Fitting an antibody to the strands and loops of a cupin

How can one binding surface suit exposed hydrophobic groups, hydrogen-bonding partners and charges of both signs at once? That is the problem posed by this site on a cupin type-2 domain-containing protein from a Candidatus Rokubacteria bacterium. Every structure and binding effect here is a computational prediction, with no experimental measurement behind it.

Target: MLEETDRQIDNARVRVTRHRLAPGAHTGFHRHECDYVVVPVTAGRMRTVEGGKELFSDLSSGVAYFRPAGVEHDVFNSGDQELVFVEVEIIR

Starting antibody Fv: VH: EVQLVQSGAEVKKPGASVKVSCKASGYTFTIFPIYWVRQAPGQGLEWIGEIEPQNGNANFNEKFKSRATLTVDTSTSTAYLELSSLRSEDTAVYYCARLHPTSYWGQGTLVTVSS VL: DIQMTQSPSSLSASVGDRVTITCKASQNVRDRLAWFQQKPGKAPKGLIYSASRLYSGVPSRFSGSGSGTDFTLTISSLQPEDFATYYCQQLKSYPFTFGQGTKVEIK

Predicted starting complex, target first:
């Protein structure tokens, strides 16, 4: 299954996208061309495949984190509940 | 060195089933989805589906969903495509692939369906 | 399904020519676009991922551009080994559809 996305803001400074992943859904492999902030809307568990390796993370609602431009990965909802997060890309 | 090695050519009659294998080596099999693609003679590429070896979840092109089964055997690092109720238009070369972070493709498996 | 339409269907060009192939998606696929090269009797080979990123080992004469619905593959100086059929593929939404292909023939 693939994620559902909703572009909420798209301007010269920021690009904001809400990501919705059903259990077992994933983003598909992609590259981030901008620095970005992830803001979890729901708590949940995700599996990130990056650089030939996998990492499991627990997300807490409202606990944001930063990732640099150049990240290439595929992100899977490895929990049993819907996972929703917002990505804020910083345009330079 | 990453390799995807597929099973050999098959000749089938209409109504039969075929099972194509794709053995992976050179990487941790469970991390990456395996894609299946086919190409009929003289035609373009057609996506069949993908399977996540981690959990066995498969996603299909709706065109194939009623007749196609994707499975994995993680103990042998092998993915399988089974296509049932074969028809002449299923004659094609079938490929497995891992597209990311680097594109690796199996050598292809010709399946010929003829009466 | 997202339809991918390539232009042209075929072309003939000379060694050294700049070749441009376009791919148009029926819906916005952002940058989830790949290009493949296929020679007769061989498996496809990845050239470009994420619309503009070269796969490792792909010669720098290949480049990709575009986002959204309109994409371009460019070969800056065509070489004899570039005789092949080229396919785009969108990787945004299932099914991950391919374009119909563009056959490049050496004049």
């Amino acid at each position: 299954m693939l994620e559902e996305t909703d572009r909420q803001i798209d301007n010269a400074r920021v690009r904001v996208t809400r990501h919705r992943l059903a259990p077992g859904a994933h983003t598909g492999f992609h590259r981030h061309e901008c620095d970005y902030v992830v803001v979890p809307v729901t708590a949940g568990r995700m599996r990130t495949v990056e650089g030939g390796k996998e990492l499991f993370s627990d997300l807490s609602s409202g606990v944001a984190y930063f990732r640099p431009a150049g990240v290439e990965h595929d992100v899977f909802n490895s929990g049993d509940q819907e996972l929703v997060f917002v990505e804020v890309e910083i345009i330079r | 060195e990453v390799q995807l090695v597929q099973s050999g050519a098959e000749v089938k009659k209409p109504g039969a089933s075929v099972k194509v294998s794709c053995k992976a080596s050179g990487y941790t099999f469970t991390i990456f989805p395996i894609y299946w693609v086919r190409q009929a003679p003289g035609q373009g590429l057609e996506w069949i589906g993908e399977i996540e070896p981690q959990n066995g979840n498969a996603n299909f092109n709706e065109k194939f969903k009623s007749r196609a089964t994707l499975t994995v055997d993680t103990s042998t690092s092998t993915a399988y495509l089974e296509l049932s109720s074969l028809r002449s238009e299923d004659t094609a070369v079938y490929y497995c692939a891992r597209l990311h972070p680097t594109s690796y493709w199996g050598q292809g498996t010709l399946v010929t369906v003829s009466s | 399904d997202i339809q991918m339409t390539q232009s042209p269907s075929s072309l003939s060009a000379s060694v050294g020519d700049r070749v441009t192939i376009t791919c148009k998606a029926s819906q916005n696929v952002r940058d989830r676009l790949a290009w493949f090269q296929q020679k007769p009797g061989k498996a496809p080979k990845g050239l470009i991922y994420s619309a503009s990123r070269l796969y490792s080992g792909v010669p720098s004469r290949f480049s990709g551009s575009g986002s959204g619905t309109d994409f371009t593959l460019t070969i800056s100086s065509l070489q004899p080994e570039d005789f092949a059929t080229y396919y785009c593929q969108q990787l945004k939404s299932y099914p991950f559809t391919f374009g119909q292909g563009t056959k490049v023939e050496i004049k």

HC and LC denote the antibody's heavy and light chains, each numbered sequentially. The starting design is the best design so far until another replaces it.

Claim: HC P33L + HC N57F binds better than the starting design. Agree or disagree? Prediction: disagree; it binds far worse. HC P33 in CDR-H1 only grazes target D74 and F76, and HC N57 in CDR-H2 just reaches target G24. With both enlarged, the model cannot place the antibody reliably. Such light contacts do not explain the loss, and neither mutation can be blamed alone.

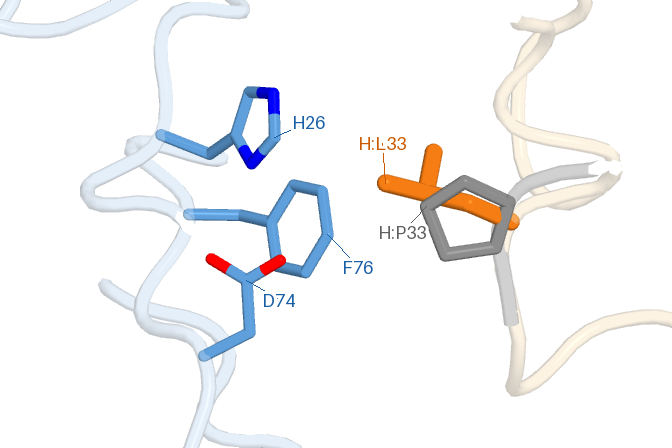
HC P33L near target H26, D74 and F76, with the old side chain gray, the new one orange and target residues blue. The close-ups each come from a single predicted structure, whose polar contacts are dashed; the text goes by what most predictions agree on, which may be fewer bonds.

Would LC R32F + LC R53K outcompete the starting design for the target? Prediction: no, it would plausibly lose by a wide margin. LC R32 in CDR-L1 hydrogen-bonds to the target's T27 backbone and rests against its H30. LC R53 in CDR-L2 lies against the like-charged target R31 and forms a salt bridge with target E33. The variant's binding mode is uncertain. Lysine keeps its charge, whereas phenylalanine cannot supply that hydrogen bond, making LC R32F the likelier suspect.

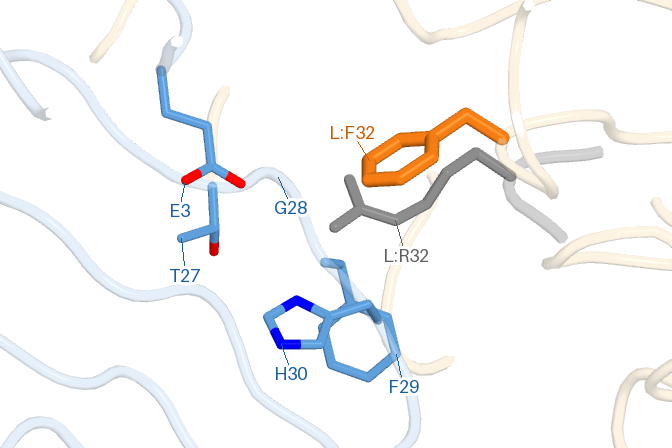
LC R32F beside target E3, T27, G28, F29 and H30.

Does LC R32S alone do anything to binding? Prediction: yes, it weakens it greatly. No dependable arrangement of the complex emerges. Serine is polar, but probably too short to reach the target's T27 backbone or cover H30 as arginine does.

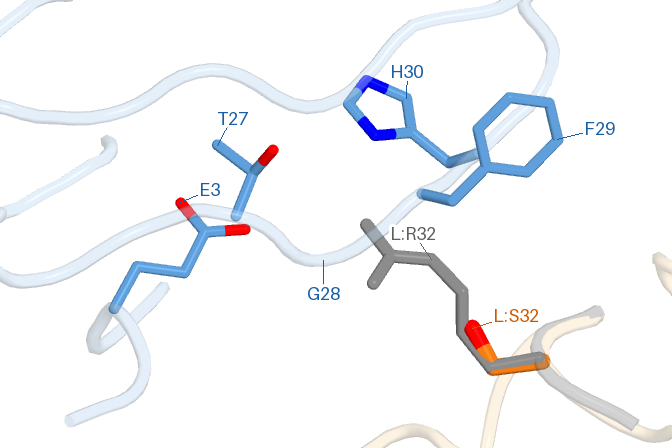
LC R32S laid onto the earlier design's pose, with target T27, F29 and H30.

Claim: HC I31W improves on the starting design. Agree or disagree? Prediction: disagree; it binds far worse. HC I31 in CDR-H1 nestles against target V49, K53 and E54, while making a backbone hydrogen bond to target R47. Tryptophan leaves the docking unresolved, perhaps because its broad ring cannot fit where a compact, branched side chain does.

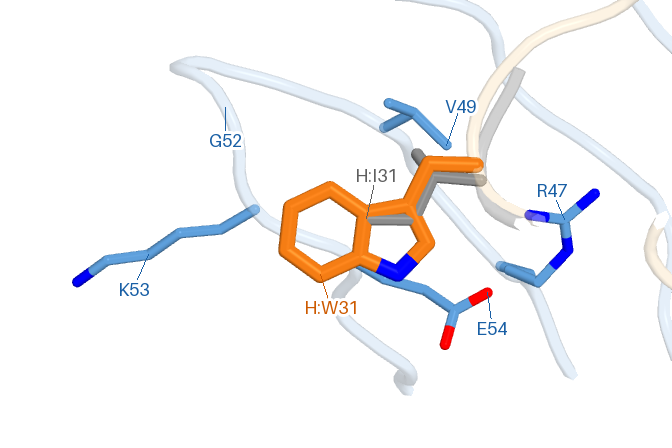
HC I31W among target R47, V49, G52, K53 and E54.

Would LC Y49W + LC Y94R beat the starting design to the target? Prediction: no, it would fall far behind. Framework residue LC Y49 touches target F29 and E72, hydrogen-bonding to the latter. LC Y94 in CDR-L3 covers target M1 and L2 and hydrogen-bonds to target H26. Both tyrosines combine packing with a polar contact, and replacing them leaves no trustworthy pose. Either change could be responsible.

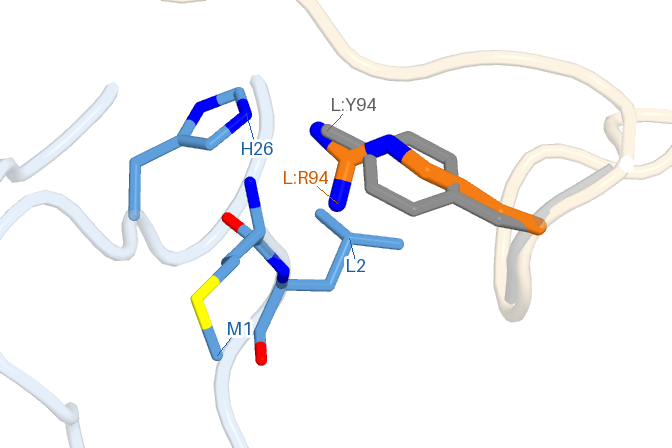
LC Y94R laid onto the earlier design's pose, with target M1, L2 and H26.

Does LC R32Y change binding at all? Prediction: yes, it weakens it. The loss is less severe than with serine, though the pose is again uncertain. Tyrosine offers bulk and a hydrogen-bond donor, yet apparently cannot stand in for arginine at target T27 and H30. Reach, flexibility and positive charge may all matter here.

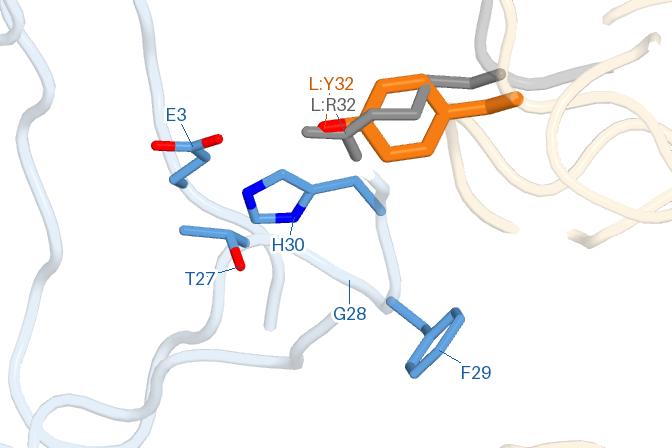
LC R32Y beside target E3, T27, F29 and H30.

Claim: HC E52D + HC N57F is a better binder than the starting design. Agree or disagree? Prediction: agree, it binds better. In CDR-H2, HC E52 lies against target F76, whereas the shorter D52 forms a salt bridge with target R47. HC F57 settles onto target G24, which asparagine hardly reaches; glycine's exposed backbone can suit a flat ring. Either contact may contribute, and both mutations are carried forward.

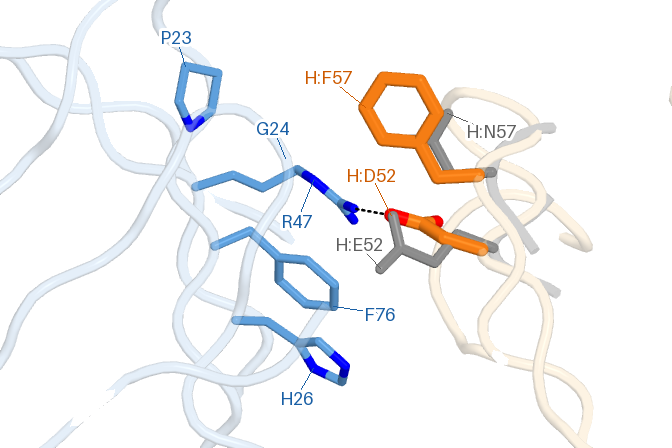
HC E52D + HC N57F with target G24, H26, R47 and F76.

Would HC F32W + LC R53K outcompete the best design so far? Prediction: no, it would plausibly lose. HC F32 in CDR-H1 contacts target V49 and G52; tryptophan keeps V49 but trades G52 for target F29. LC K53 stays beside target R31 and makes a salt bridge with target E33, which LC R53 lacks in the current model. These reasonable-looking contacts do not account for the decline.

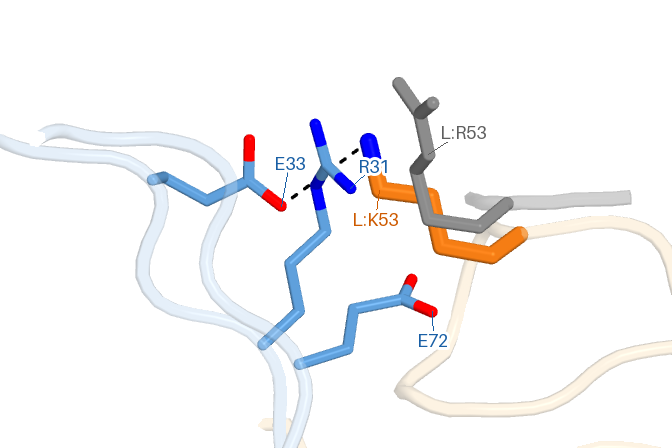
LC R53K near target R31, E33 and E72.

Does HC E50Y + HC D52L affect binding? Prediction: yes, it weakens it sharply. The pair removes two CDR-H2 carboxylates: HC E50, which hydrogen-bonds to target H26, and HC D52, the partner of target R47. The antibody no longer docks convincingly. Lost polar pairings are a plausible cause, though their separate costs are unknown.

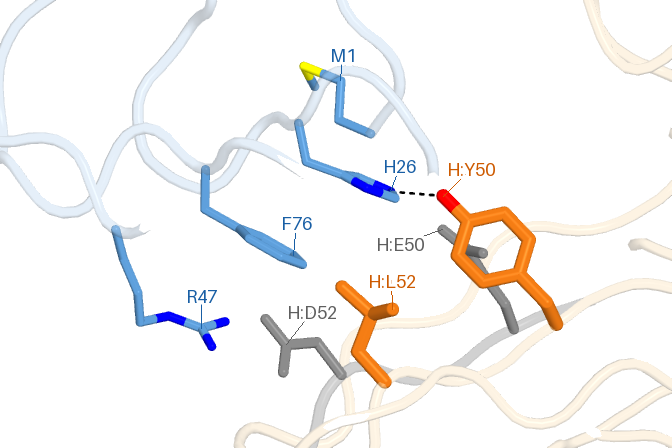
HC E50Y + HC D52L with target M1, H26, R47 and F76.

Claim: LC D31S + LC S93R binds better than the best design so far. Agree or disagree? Prediction: agree, it binds better. LC D31 in CDR-L1 sits near target E33, acid facing acid, while serine makes no lasting target contact. LC position 93, in CDR-L3, only brushes target L2 as either serine or arginine. Relief of repulsion is the simplest inference, although the mutations are not tested separately. Both are kept.

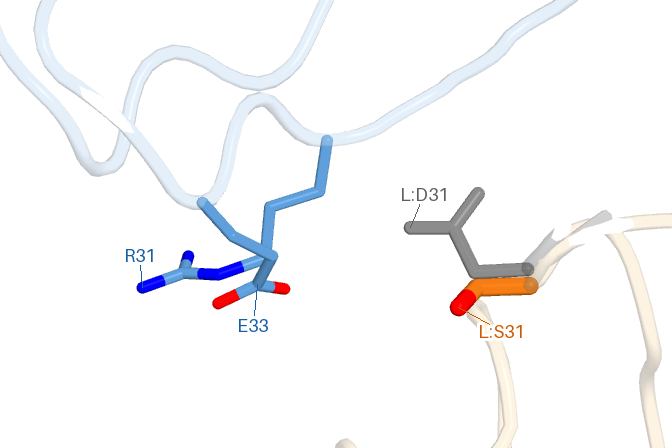
LC D31S near target R31 and E33.

Would HC F32G + LC Y94V win the target from the best design so far? Prediction: plausibly not; they look evenly matched. HC G32 retains only a trace of contact with target V49. LC V94 still meets target L2 but gives up M1 and the H26 hydrogen bond. Elsewhere, HC P33 loses target F76 and HC Q54 loses its hydrogen bond to target E54. Meanwhile HC I31 gains target G52 and K53, and HC F57 gains target P23, which may compensate. The pair is not kept.

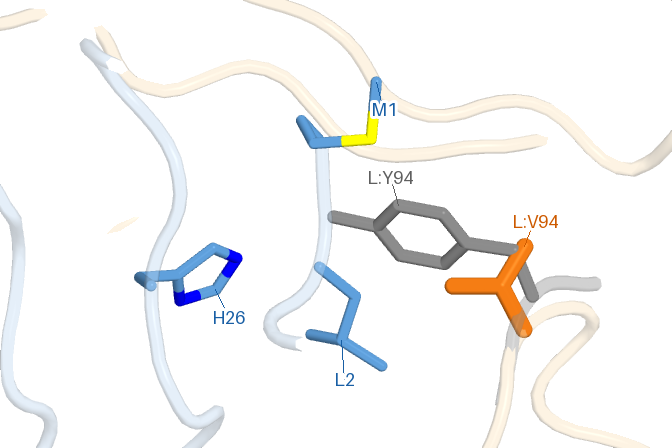
LC Y94V beside target M1, L2 and H26.

Does HC I31H + HC F32N make any difference to binding? Prediction: yes, it weakens it greatly. Polar side chains replace the hydrophobic pair around target V49, and the model finds no reliable fit. Since the preceding design tolerates losing the HC F32 ring, suspicion falls more on HC I31H, without proof.

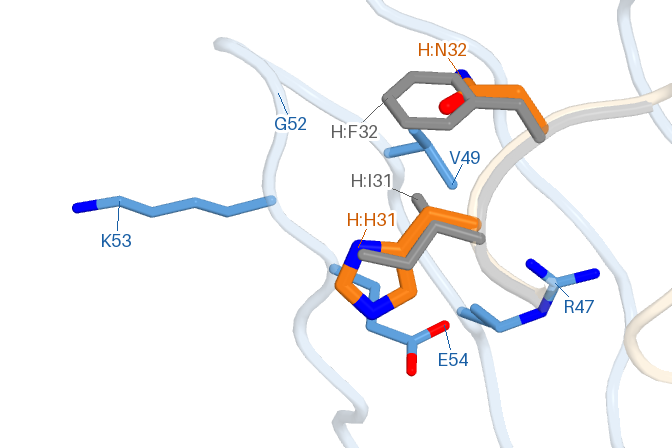
HC I31H + HC F32N laid onto the earlier design's pose, with target R47, V49, G52 and E54.

Claim: HC Q54D + HC F57Q improves on the best design so far. Agree or disagree? Prediction: disagree; it is about equal. HC Q54 in CDR-H2 leans on target R47 and hydrogen-bonds to target E54. Aspartate adds a salt bridge to R47, but replaces that hydrogen bond with a like-charge encounter. HC Q57 preserves the ring's contact with target G24 and hydrogen-bonds to the target's P23 backbone. Gains and costs may cancel, and neither mutation is kept.

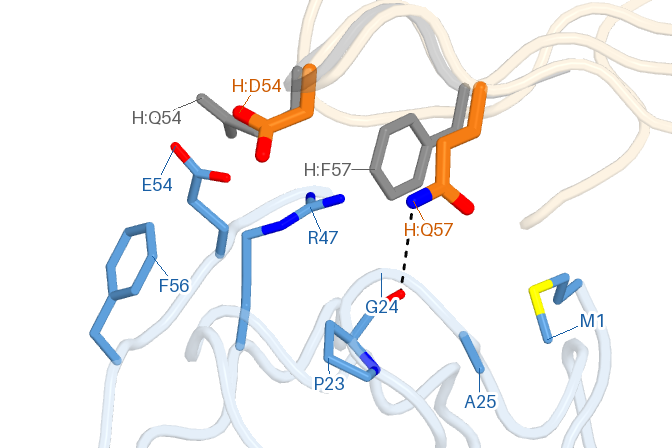
HC Q54D + HC F57Q with target P23, G24, R47 and E54.

Would HC I31G outcompete the best design so far? Prediction: no, it would lose heavily. Glycine scarcely reaches target V49 and E54, and the backbone hydrogen bond to target R47 disappears, as does the bond between HC Q54 and target E54. Isoleucine probably both fills this space and steadies the loop, with a fit that larger, smaller and more polar residues miss.

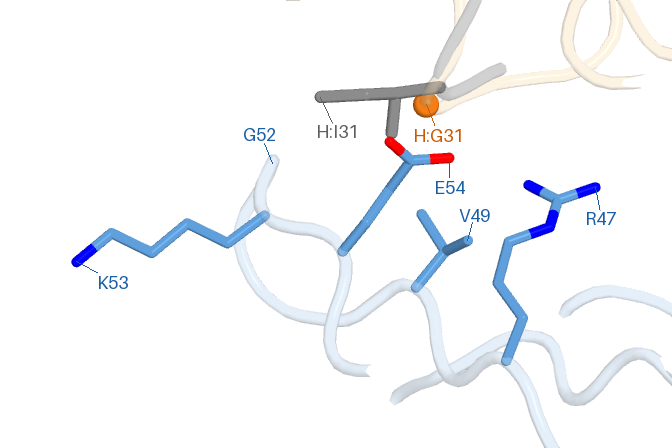
HC I31G among target R47, V49, G52, K53 and E54.

Does HC P33L on its own do anything to binding? Prediction: yes, it strengthens it, and the mutation is kept. Leucine rests on target F76, as proline does in this background, while HC D52 loses contact with F76 and HC Q54 loses its hydrogen bond to target E54. Leucine may cover the ring better, but the contacts do not establish why it helps. The same mutation belongs to the earlier losing pair with HC N57F, so its effect seems to depend on the surrounding residues.

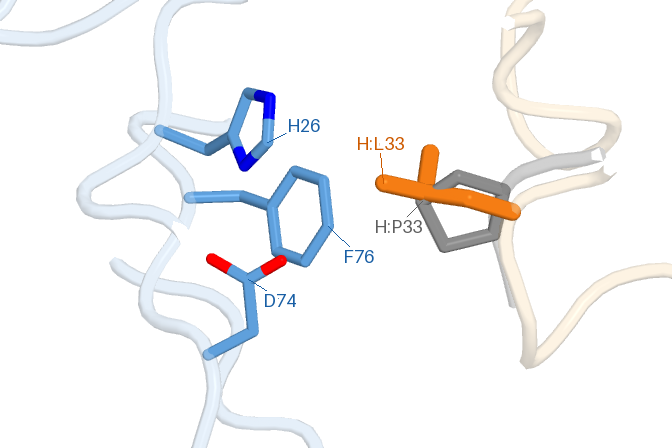
HC P33L near target H26, D74 and F76.

The best design overall carries HC P33L + HC E52D + HC N57F + LC D31S + LC S93R. It is predicted to bind far better than the starting design, with a confidently modelled interface.

Final antibody Fv: VH: EVQLVQSGAEVKKPGASVKVSCKASGYTFTIFLIYWVRQAPGQGLEWIGEIDPQNGFANFNEKFKSRATLTVDTSTSTAYLELSSLRSEDTAVYYCARLHPTSYWGQGTLVTVSS VL: DIQMTQSPSSLSASVGDRVTITCKASQNVRSRLAWFQQKPGKAPKGLIYSASRLYSGVPSRFSGSGSGTDFTLTISSLQPEDFATYYCQQLKRYPFTFGQGTKVEIK

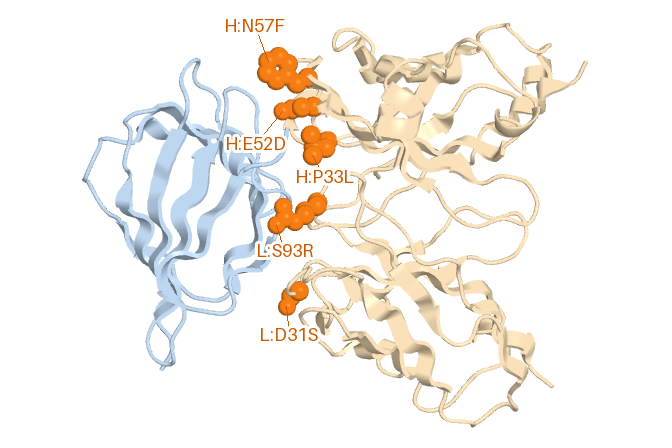
The final complex, with the target pale blue, the antibody pale orange and side chains that differ from the start as orange spheres.

What does this target want from a binder? The predictions most clearly favor a compact, branched hydrophobe at HC 31 against target V49, and arginine at LC 32, which in the final model reaches target E3 as well as T27 and H30. They also favor leucine at HC 33 on target F76, given the other retained mutations.

Evidence from paired mutations is less direct. It favors acids at HC 50 and HC 52 facing target H26 and R47, a neutral residue at LC 31 near target E33, and keeping LC Y49 against target F29 and E72. HC 57 can meet target G24 with either a ring or an amide, and HC F32 and LC Y94 can shrink together at little predicted cost.

The predictions argue against resizing HC I31, replacing LC R32, removing both CDR-H2 acids together, or placing an acid beside target E33. An added salt bridge does not ensure a predicted gain, so each mutation is best judged alongside its neighbours.